# Reshaping a helical minibinder against a DUF2027 protein

The starting design was a 70-residue minibinder that laid two helices against a DUF2027 domain-containing protein from Sphingobacteriaceae. Every structure and outcome described here was computed, and none was measured in an experiment.

Target sequence: MSKYKLGDFVRLVEEDAEGYITAILNDGMIAVTGEDGFEIPVPATKVTLVYGKMDTEEDKRSEEAQVPQAEFKNEGIYLAITGDPKQGLVEFFVVNESSYQLMFAMNTKKADQIKGEFSGQITAHAAEKIYTANAASIGNWPVFNFQLLFFSKNLLDVKKPLIYDKKIRPVDLSTSKKEVPVLGMKAWIFRLDEEEAKIDTDKLQEHFFSHRPNKK

Starting binder: SLYAIVKALYKEAMRNLRIVSRQSFRLKQRAGGNTGSPSYQREMRELDRQIRYYIAEIHKYRQMLEALAQ

Computed backbone of the complex, before any changes:
Amino acid sequence: MSKYKLGDFVRLVEEDAEGYITAILNDGMIAVTGEDGFEIPVPATKVTLVYGKMDTEEDKRSEEAQVPQAEFKNEGIYLAITGDPKQGLVEFFVVNESSYQLMFAMNTKKADQIKGEFSGQITAHAAEKIYTANAASIGNWPVFNFQLLFFSKNLLDVKKPLIYDKKIRPVDLSTSKKEVPVLGMKAWIFRLDEEEAKIDTDKLQEHFFSHRPNKK
Amino acid sequence: SLYAIVKALYKEAMRNLRIVSRQSFRLKQRAGGNTGSPSYQREMRELDRQIRYYIAEIHKYRQMLEALAQ
């Protein structure tokens, strides 16, 4: 019996509803998301594939037009700090807007002391909470050392590991927070991979920012 | 309104998912059961990556729509 895959277009057996498989869940369950925004978990046994809807005359005419397709994103790694400094604690997230899976460690460096704080992985287009700090003591925060490896099953140019130190200063949190869609909240954002984006040494999928005219 | 803007972005992500889903379906049809070939597996891996990209956008915009509806 064929298994359903992410992105399959299906119809629910018990309802007049259709949508795309947007998650494979546990225990033979799948999430089906419709064009109007609802998402419903259903057993995989309660859906059928709807191939006919994908070959309408409208769809055939769409193929003749230039259609956008997702490009591989080779950049977009951020530190996001969220919370209200006036209420004490702030939370740190690593946000991965790239198409790589990240293998990742963060250490703190203060004086001669180095301490491992987090290790793990972050899938493409996801975020992970890595640290909590007292906002009242920003001047005493350690230097944050990030070490990232980039993984993709696609055959791409090897991306160099990222080793990056970040010192957060009070002035860095004096700007307005920005909306971070992956988190669903506002945060201060710091690019971790900006030096990689400015260096034209990778032959990853071409992107306008990787080849900006002003980088000569 | 902000809700209307995010809903339009959600609809665009769904449209792009539809396009990539069709490409995946057509590749599977072209293979005719020969799903072990290296070229099929490479192409399907790339389509699966694109599918996951647009699904991530859909999840992102759904979360925003849910938050804005409260």
């Amino acid at each position: 019996m064929s298994k359903y895959k992410l992105g399959d277009f299906v119809r629910l057996v018990e309802e007049d509803a259709e949508g795309y498989i947007t998650a494979i869940l546990n225990d033979g369950m799948i999430a089906v998301t419709g064009e109007d925004g609802f998402e419903i978990p259903v057993p995989a046994t309660k859906v059928t594939l709807v191939y006919g809807k994908m070959d309408t005359e409208e769809d055939k005419r769409s193929e003749e037009a230039q259609v956008p397709q997702a490009e591989f994103k080779n950049e977009g790694i951020y530190l996001a700090i969220t919370g209200d400094p006036k209420q004490g604690l702030v939370e740190f997230f690593v946000v991965n807007e790239s198409s790589y899976q990240l293998m990742f460690a963060m250490n703190t460096k203060k004086a001669d002391q180095i301490k491992g704080e987090f290790s793990g992985q972050i899938t493409a287009h996801a975020a992970e909470k890595i640290y909590t700090a007292n906002a009242a003591s920003i001047g005493n925060w350690p230097v944050f050392n990030f070490q990232l490896l980039f993984f993709s099953k696609n055959l791409l140019d090897v991306k160099k590991p990222l080793i990056y130190d970040k010192k957060i200063r009070p002035v860095d949190l004096s700007t307005s927070k920005k909306e971070v869609p992956v988190l669903g909240m506002k945060a201060w954002i710091f690019r971790l991979d900006e030096e990689e984006a400015k260096i034209d040494t990778d032959k990853l999928q071409e992107h306008f920012f990787s080849h900006r005219p002003n980088k000569k | 309104s902000l809700y209307a803007i995010v809903k339009a972005l959600y609809k665009e992500a769904m449209r792009n998912l539809r396009i990539v889903s069709r490409q995946s379906f057509r590749l599977k049809q072209r293979a005719g059961g020969n799903t072990g070939s290296p070229s099929y597996q490479r192409e399907m891996r790339e389509l699966d990556r694109q599918i996951r990209y647009y699904i991530a956008e859909i999840h992102k915009y759904r979360q925003m729509l849910e938050a804005l509806a409260q």

On the binder's first helix, M14, L17, R18 and S21 gathered around target Y20, while R18, R22 and R26 formed salt bridges with an acidic stretch comprising target D55, D59 and E63. On the second helix, I55 rested on target L6 and T22, and Y53 and Y54 lay against target A70. Each variant was built from, and compared with, the best design so far, called the parent sequence.

## 1. N16Y+H59N

For the N16Y+H59N variant, the predicted strength of binding grew sharply. On the first helix, N16 had lacked a steady partner, whereas Y16 reached target V67 and P68, a nonpolar surface suited to an aromatic ring. On the second, position 59 moved its packing and hydrogen bond from target T22 to P181. Either replacement could have driven the gain, and both entered the parent sequence.

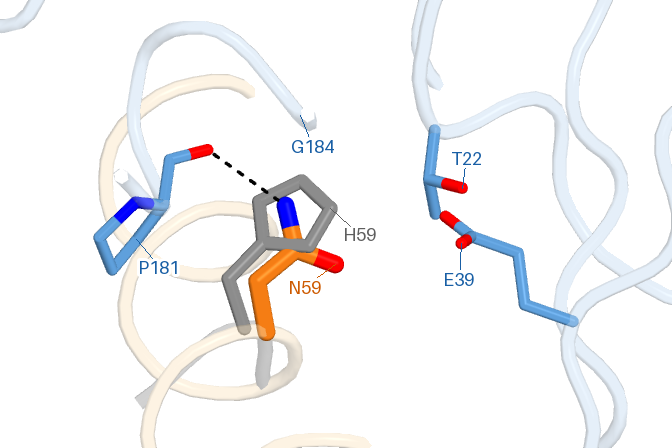
H59N near target T22, E39 and P181, with the old binder laid onto the new pose, the old side chain gray, the new one orange and target residues blue. These views use one predicted model apiece and draw its polar contacts as dashes; the discussion ignores those that don't recur across predictions.

## 2. R18K+I55V+Q63A

R18K+I55V+Q63A was probably a neutral change for predicted binding. K18 still touched target Y20 but lost arginine's hydrogen bonds and its salt bridge to target D59. Binder R22 picked up a bridge to D59, perhaps compensating. The smaller V55 and A63 kept their packing partners, although the hydrogen bond to target E179 disappeared. The parent sequence stayed.

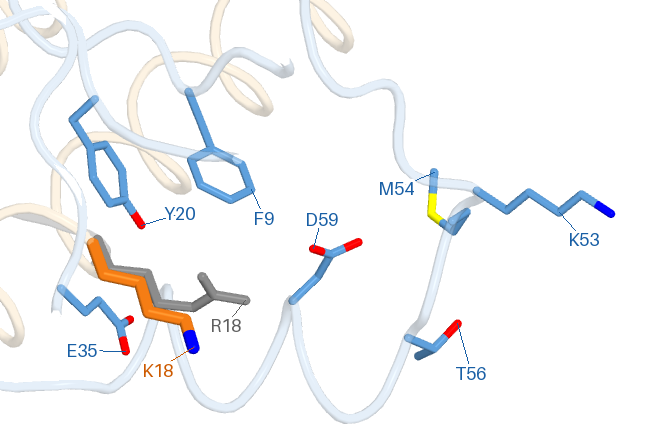
R18K among target Y20, K53, M54 and D59.

## 3. D48E+R52H+M64L

D48E+R52H+M64L was expected to weaken the complex. Along the second helix, E48 preserved the salt bridge to target K5, H52 kept target L6 and added H125, and position 64 remained unengaged. The cost may have been indirect, since binder S24 lost its hydrogen bond to K5 and binder I51 its packing against L6. None of the replacements was kept.

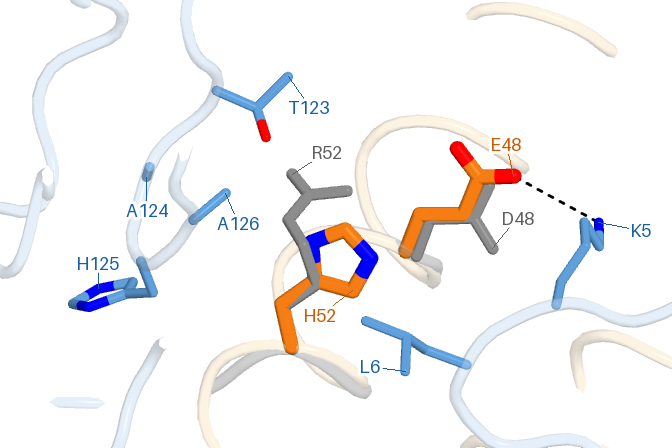
R52H and D48E near target K5, L6 and H125.

## 4. F25M+I55F+Q63K

With F25M+I55F+Q63K, predicted binding fell steeply. No reliable pose emerged, so there were no new contacts to interpret. In the parent sequence, F25 had met target Y51, I55 target L6 and T22, and Q63 target E179. Crowding by the larger F55 was one possible cause, but the replacements could not be separated, and all were dropped.

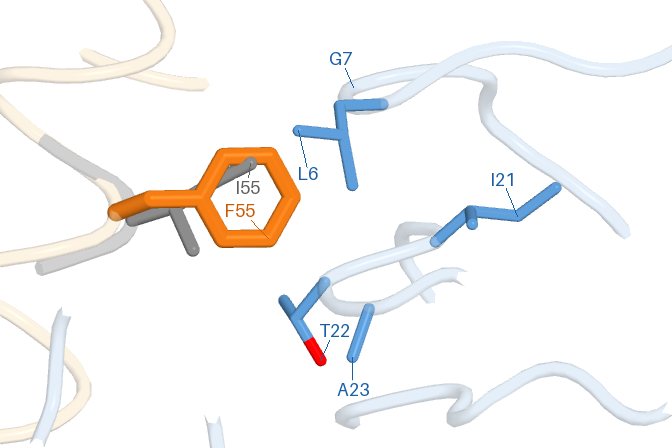
I55F laid onto the earlier design's pose, beside target L6, G7 and T22.

## 5. I19T+Q50R

I19T+Q50R probably made a worse binder, according to the prediction. I19, on the first helix, had leaned on target S62 and V67, while the smaller, more polar threonine met target E63 instead. R50, replacing an unengaged glutamine, only grazed V67. Poorer coverage of that hydrophobic valine may have mattered, and the variant was set aside.

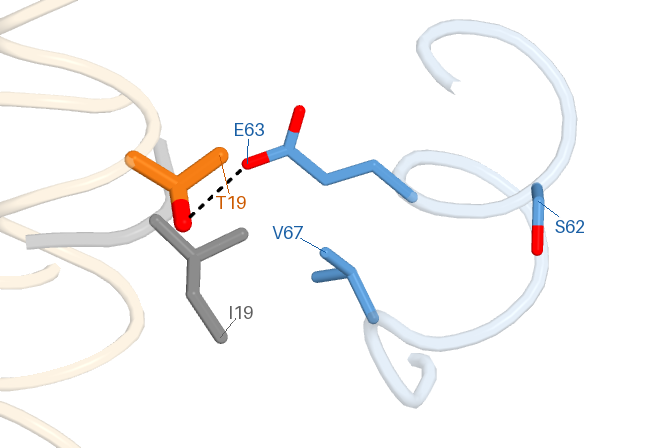
I19T beside target S62, E63 and V67.

## 6. R18M+L68V

R18M+L68V was expected to weaken the complex greatly. Methionine still lay against target Y20, but could not reproduce arginine's salt bridge to target D59 or its hydrogen bonds to Y20 and the target K53 backbone. Position 68 had no steady contact before or after, making the lost charge the likelier cause. Neither replacement was retained.

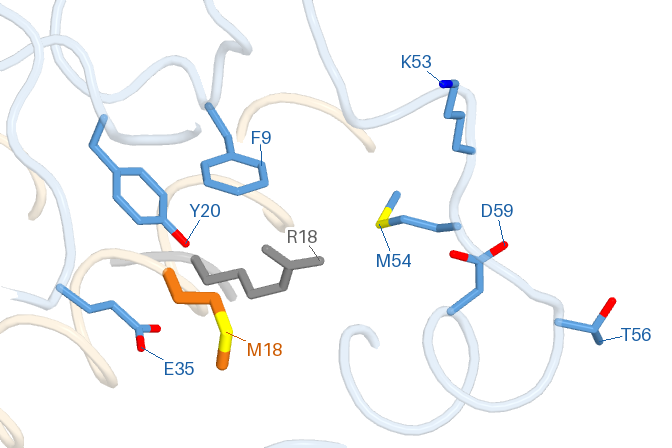
R18M among target Y20, E35, K53 and D59.

## 7. Y54M+A56P+Q63Y

For Y54M+A56P+Q63Y, the modelled strength of binding shrank drastically. The binder adopted a different pose in which none of the new residues held a steady contact. Gone were Y54's grip on target V67 and P68, A56's light touch on target P181 and V182, and Q63's hydrogen bond to target E179. Proline may also have distorted the second helix. The parent sequence stood.

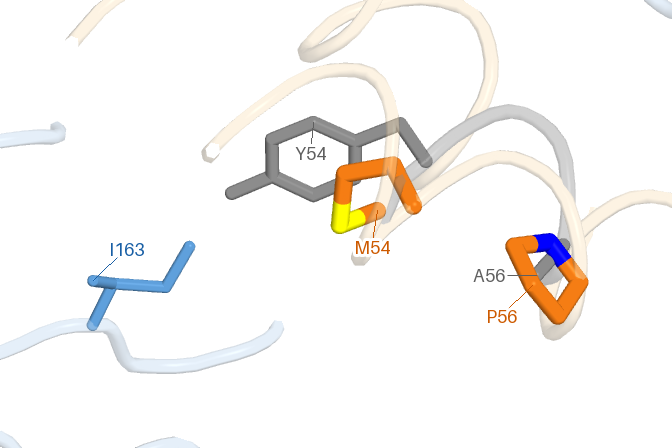
Y54M and A56P with target I163, the old binder laid onto the new pose.

## 8. Y53F+Y54N

Y53F+Y54N came out as a much worse predicted binder. F53 kept target A70 but lost H125. The short N54 merely brushed target P68, giving up tyrosine's hydrogen bond to that backbone and its packing on target V67. The pose shifted, bringing binder K28 near the like-charged target K5. The tyrosines, which seemed to help seat the second helix, stayed in the parent sequence.

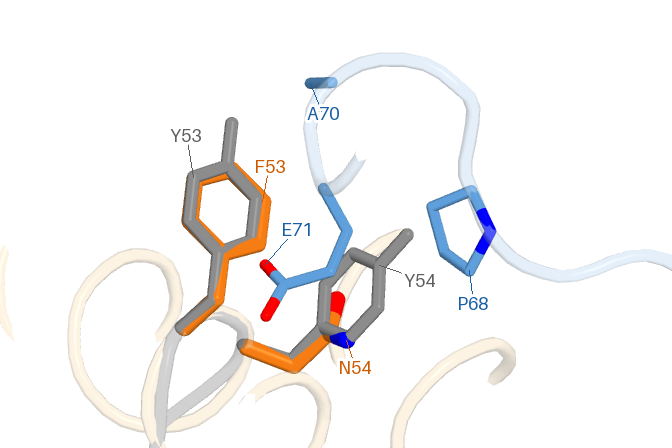
Y53F and Y54N near target P68, A70 and E71, the old binder laid onto the new pose.

## 9. Y16Q+M64Q

Y16Q+M64Q was expected to weaken the complex severely, and the binder could not be placed with confidence. Y16Q removed the ring that had covered target V67 and P68. M64 had no steady target partner, but a polar replacement might have disturbed the binder's own fold. Both replacements were discarded.

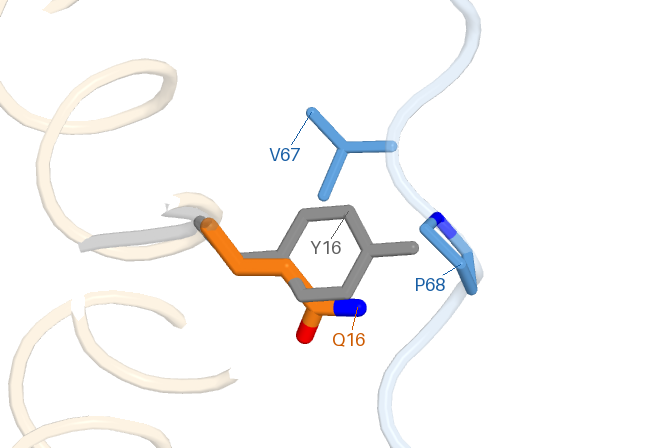
Y16Q laid onto the earlier design's pose, beside target V67 and P68.

## 10. R26W+R49H

For the R26W+R49H variant, computed binding strength declined. Both arginines had only skimmed the target. W26 traded glancing contact with the target's acidic D55 and E63 for a brush with its M54, while H49 settled against target H125. The pose shifted and binder R18 lost its hydrogen bonds, which may have outweighed the new packing. The parent sequence was unchanged.

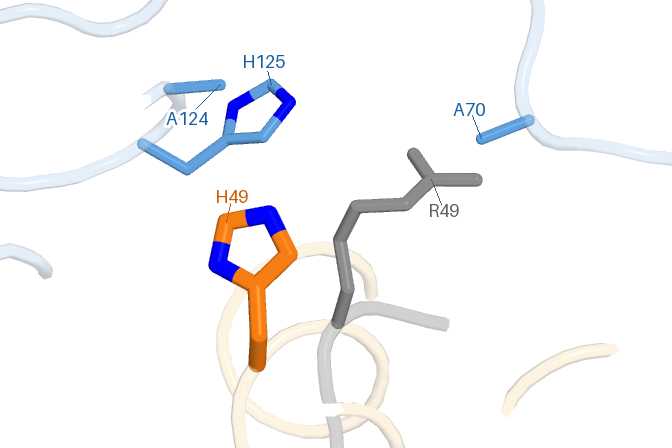
R49H near target A70, A124 and H125.

## 11. Y53L+K60R

Y53L+K60R was predicted to give a far worse binder. Like phenylalanine earlier, L53 held target A70 but missed H125. R60 kept lysine's charge yet lost its packing against target P181, and binder Q63 let go of target E179. Similar chemistry apparently could not stand in for the right shape along the second helix, and neither replacement was adopted.

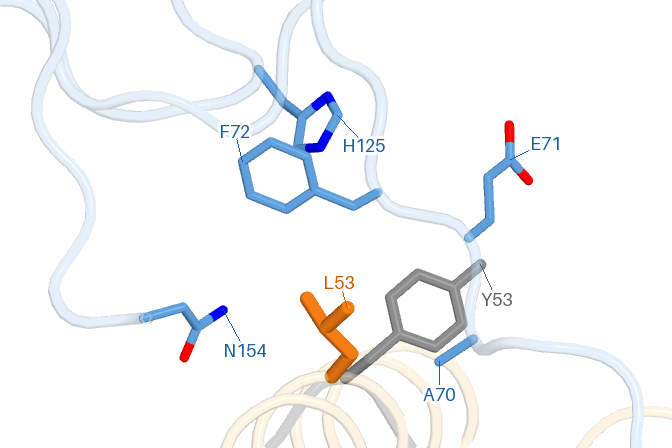
Y53L near target A70, F72 and H125.

## 12. L9K+F25W+I55V

L9K+F25W+I55V was expected to strengthen the complex. Position 9 remained without a steady partner, W25 offered a broader ring to target Y51, and V55 kept target L6 and T22. Elsewhere, binder V20 gained contact with target V67, and binder N59 a hydrogen bond to the target T22 backbone. The helices may have settled more snugly, though no single replacement could be credited. This became the parent sequence.

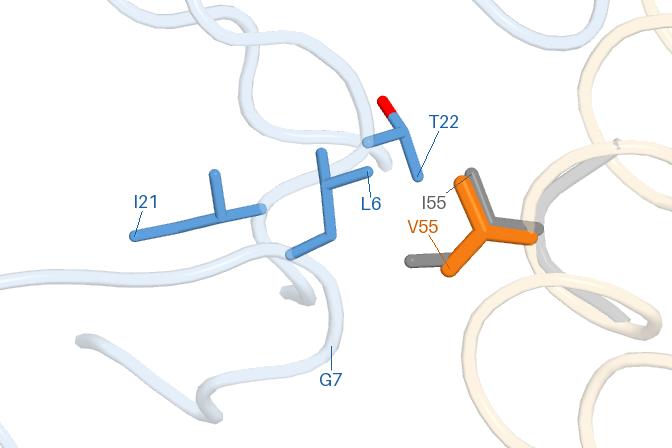
I55V beside target L6, G7, I21 and T22.

## 13. R18Q+I51V

With R18Q+I51V, predicted binding dropped sharply. Q18 still touched target Y20, but arginine's hydrogen bonds and bridge to target D59 vanished, as did binder R22's bridge to target D55. V51 actually met target L6 more fully than isoleucine had. Together with the lysine and methionine variants, this suggested that positive charge mattered at position 18. The variant was dropped.

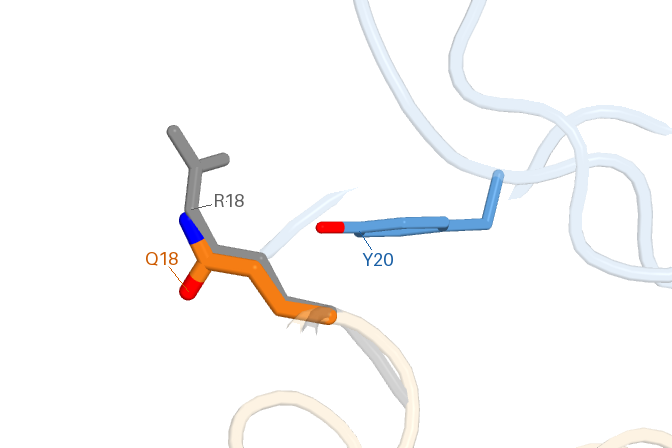
R18Q beside target Y20, the old binder laid onto the new pose.

## 14. V20L+Q63A

V20L+Q63A probably made a better binder, the prediction indicated. Both positions kept their partners, target V67 and E179 respectively, and binder R62 gained a salt bridge to E179. Leucine may have covered the valine better, while alanine may have left room for R62. Q63A had also appeared in a neutral variant, so its own contribution was uncertain. Both replacements were carried forward.

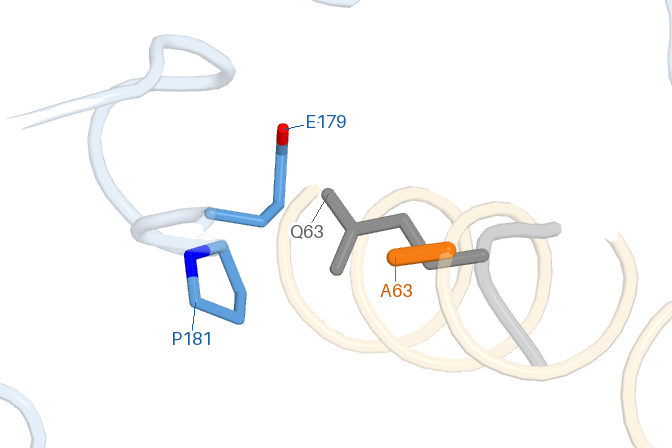
Q63A near target E179 and P181.

## 15. Q23F+S24L

Q23F+S24L was expected to weaken the complex substantially. On the first helix, Q23 had grazed target E63, and F23 found no steady partner. S24's hydrogen bond to target K5 gave way to a leucine against the charged target D8, plausibly a poor match. The pose shifted, and binder K7 and Y10 lost hydrogen bonds to the target backbone. The parent sequence remained.

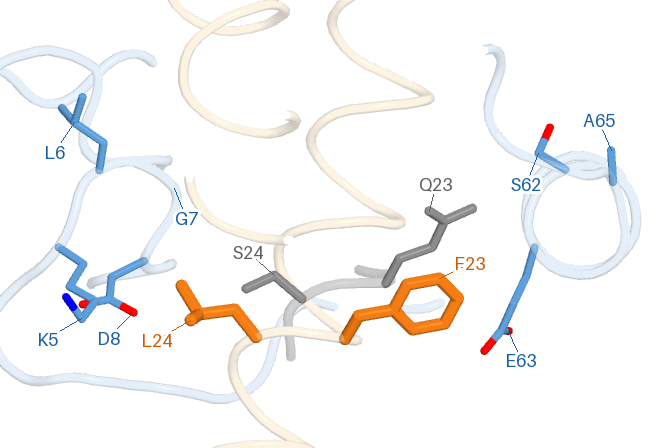
S24L and Q23F near target K5, D8 and E63.

## 16. Y16R+L17I+L20Y

For Y16R+L17I+L20Y, the predicted strength of binding shrank greatly. I17 preserved contact with target Y20, but neither the arginine nor the binder's new tyrosine engaged steadily. The pose shifted and binder I19 also left target V67, so abandoning the nonpolar patch at V67 and P68 was a likely cause. These replacements were not kept.

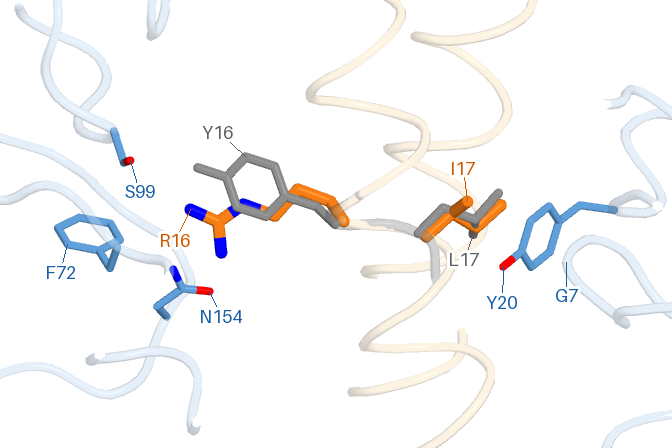
L17I and Y16R with target G7, Y20 and F72, the old binder laid onto the new pose.

## What this target wants from a binder

The best design overall was variant 14, carrying L9K+N16Y+V20L+F25W+I55V+H59N+Q63A. It was predicted to bind far better than the start, with a confidently modelled interface.

Final binder: SLYAIVKAKYKEAMRYLRILSRQSWRLKQRAGGNTGSPSYQREMRELDRQIRYYVAEINKYRAMLEALAQ

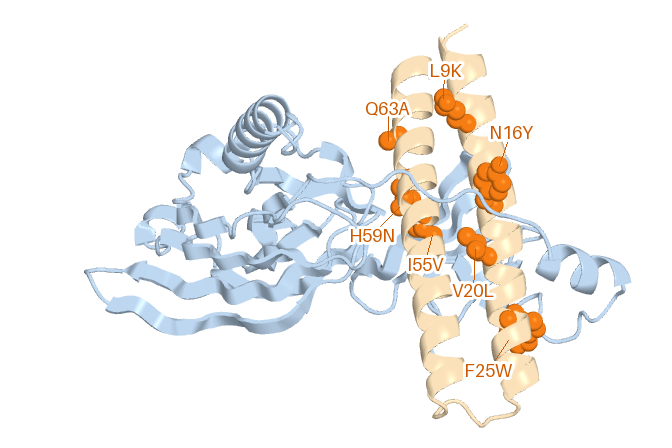
The final complex, with the target pale blue, the binder pale orange and side chains that differ from the start as orange spheres.

Because replacements always came in groups, preferences at single positions remained inferences. On the first helix, the predictions favored Y16, I19 and L20 over the nonpolar patch at target V67 and P68, and a large aromatic at 25 against target Y51. They also favored a small polar residue at 24 for target K5, and a positive charge at 18, flanked by hydrophobic M14 and L17 around target Y20. In the final design, R18's acidic partner was target E35.

On the second helix, they favored tyrosines at 53 and 54 to reach target H125 and the P68 backbone, and a compact aliphatic residue at 55 against target L6 and T22. A56, N59 and K60 suited target P181, and a small residue at 63 sat well beside R62, which bridged to target E39 and E179.

The predictions argued against combinations that neutralized position 18, put polar side chains in place of Y16 or I19, added hydrophobic bulk at 23, 24 or 55, replaced the tyrosines at 53 and 54, or introduced proline into the second helix.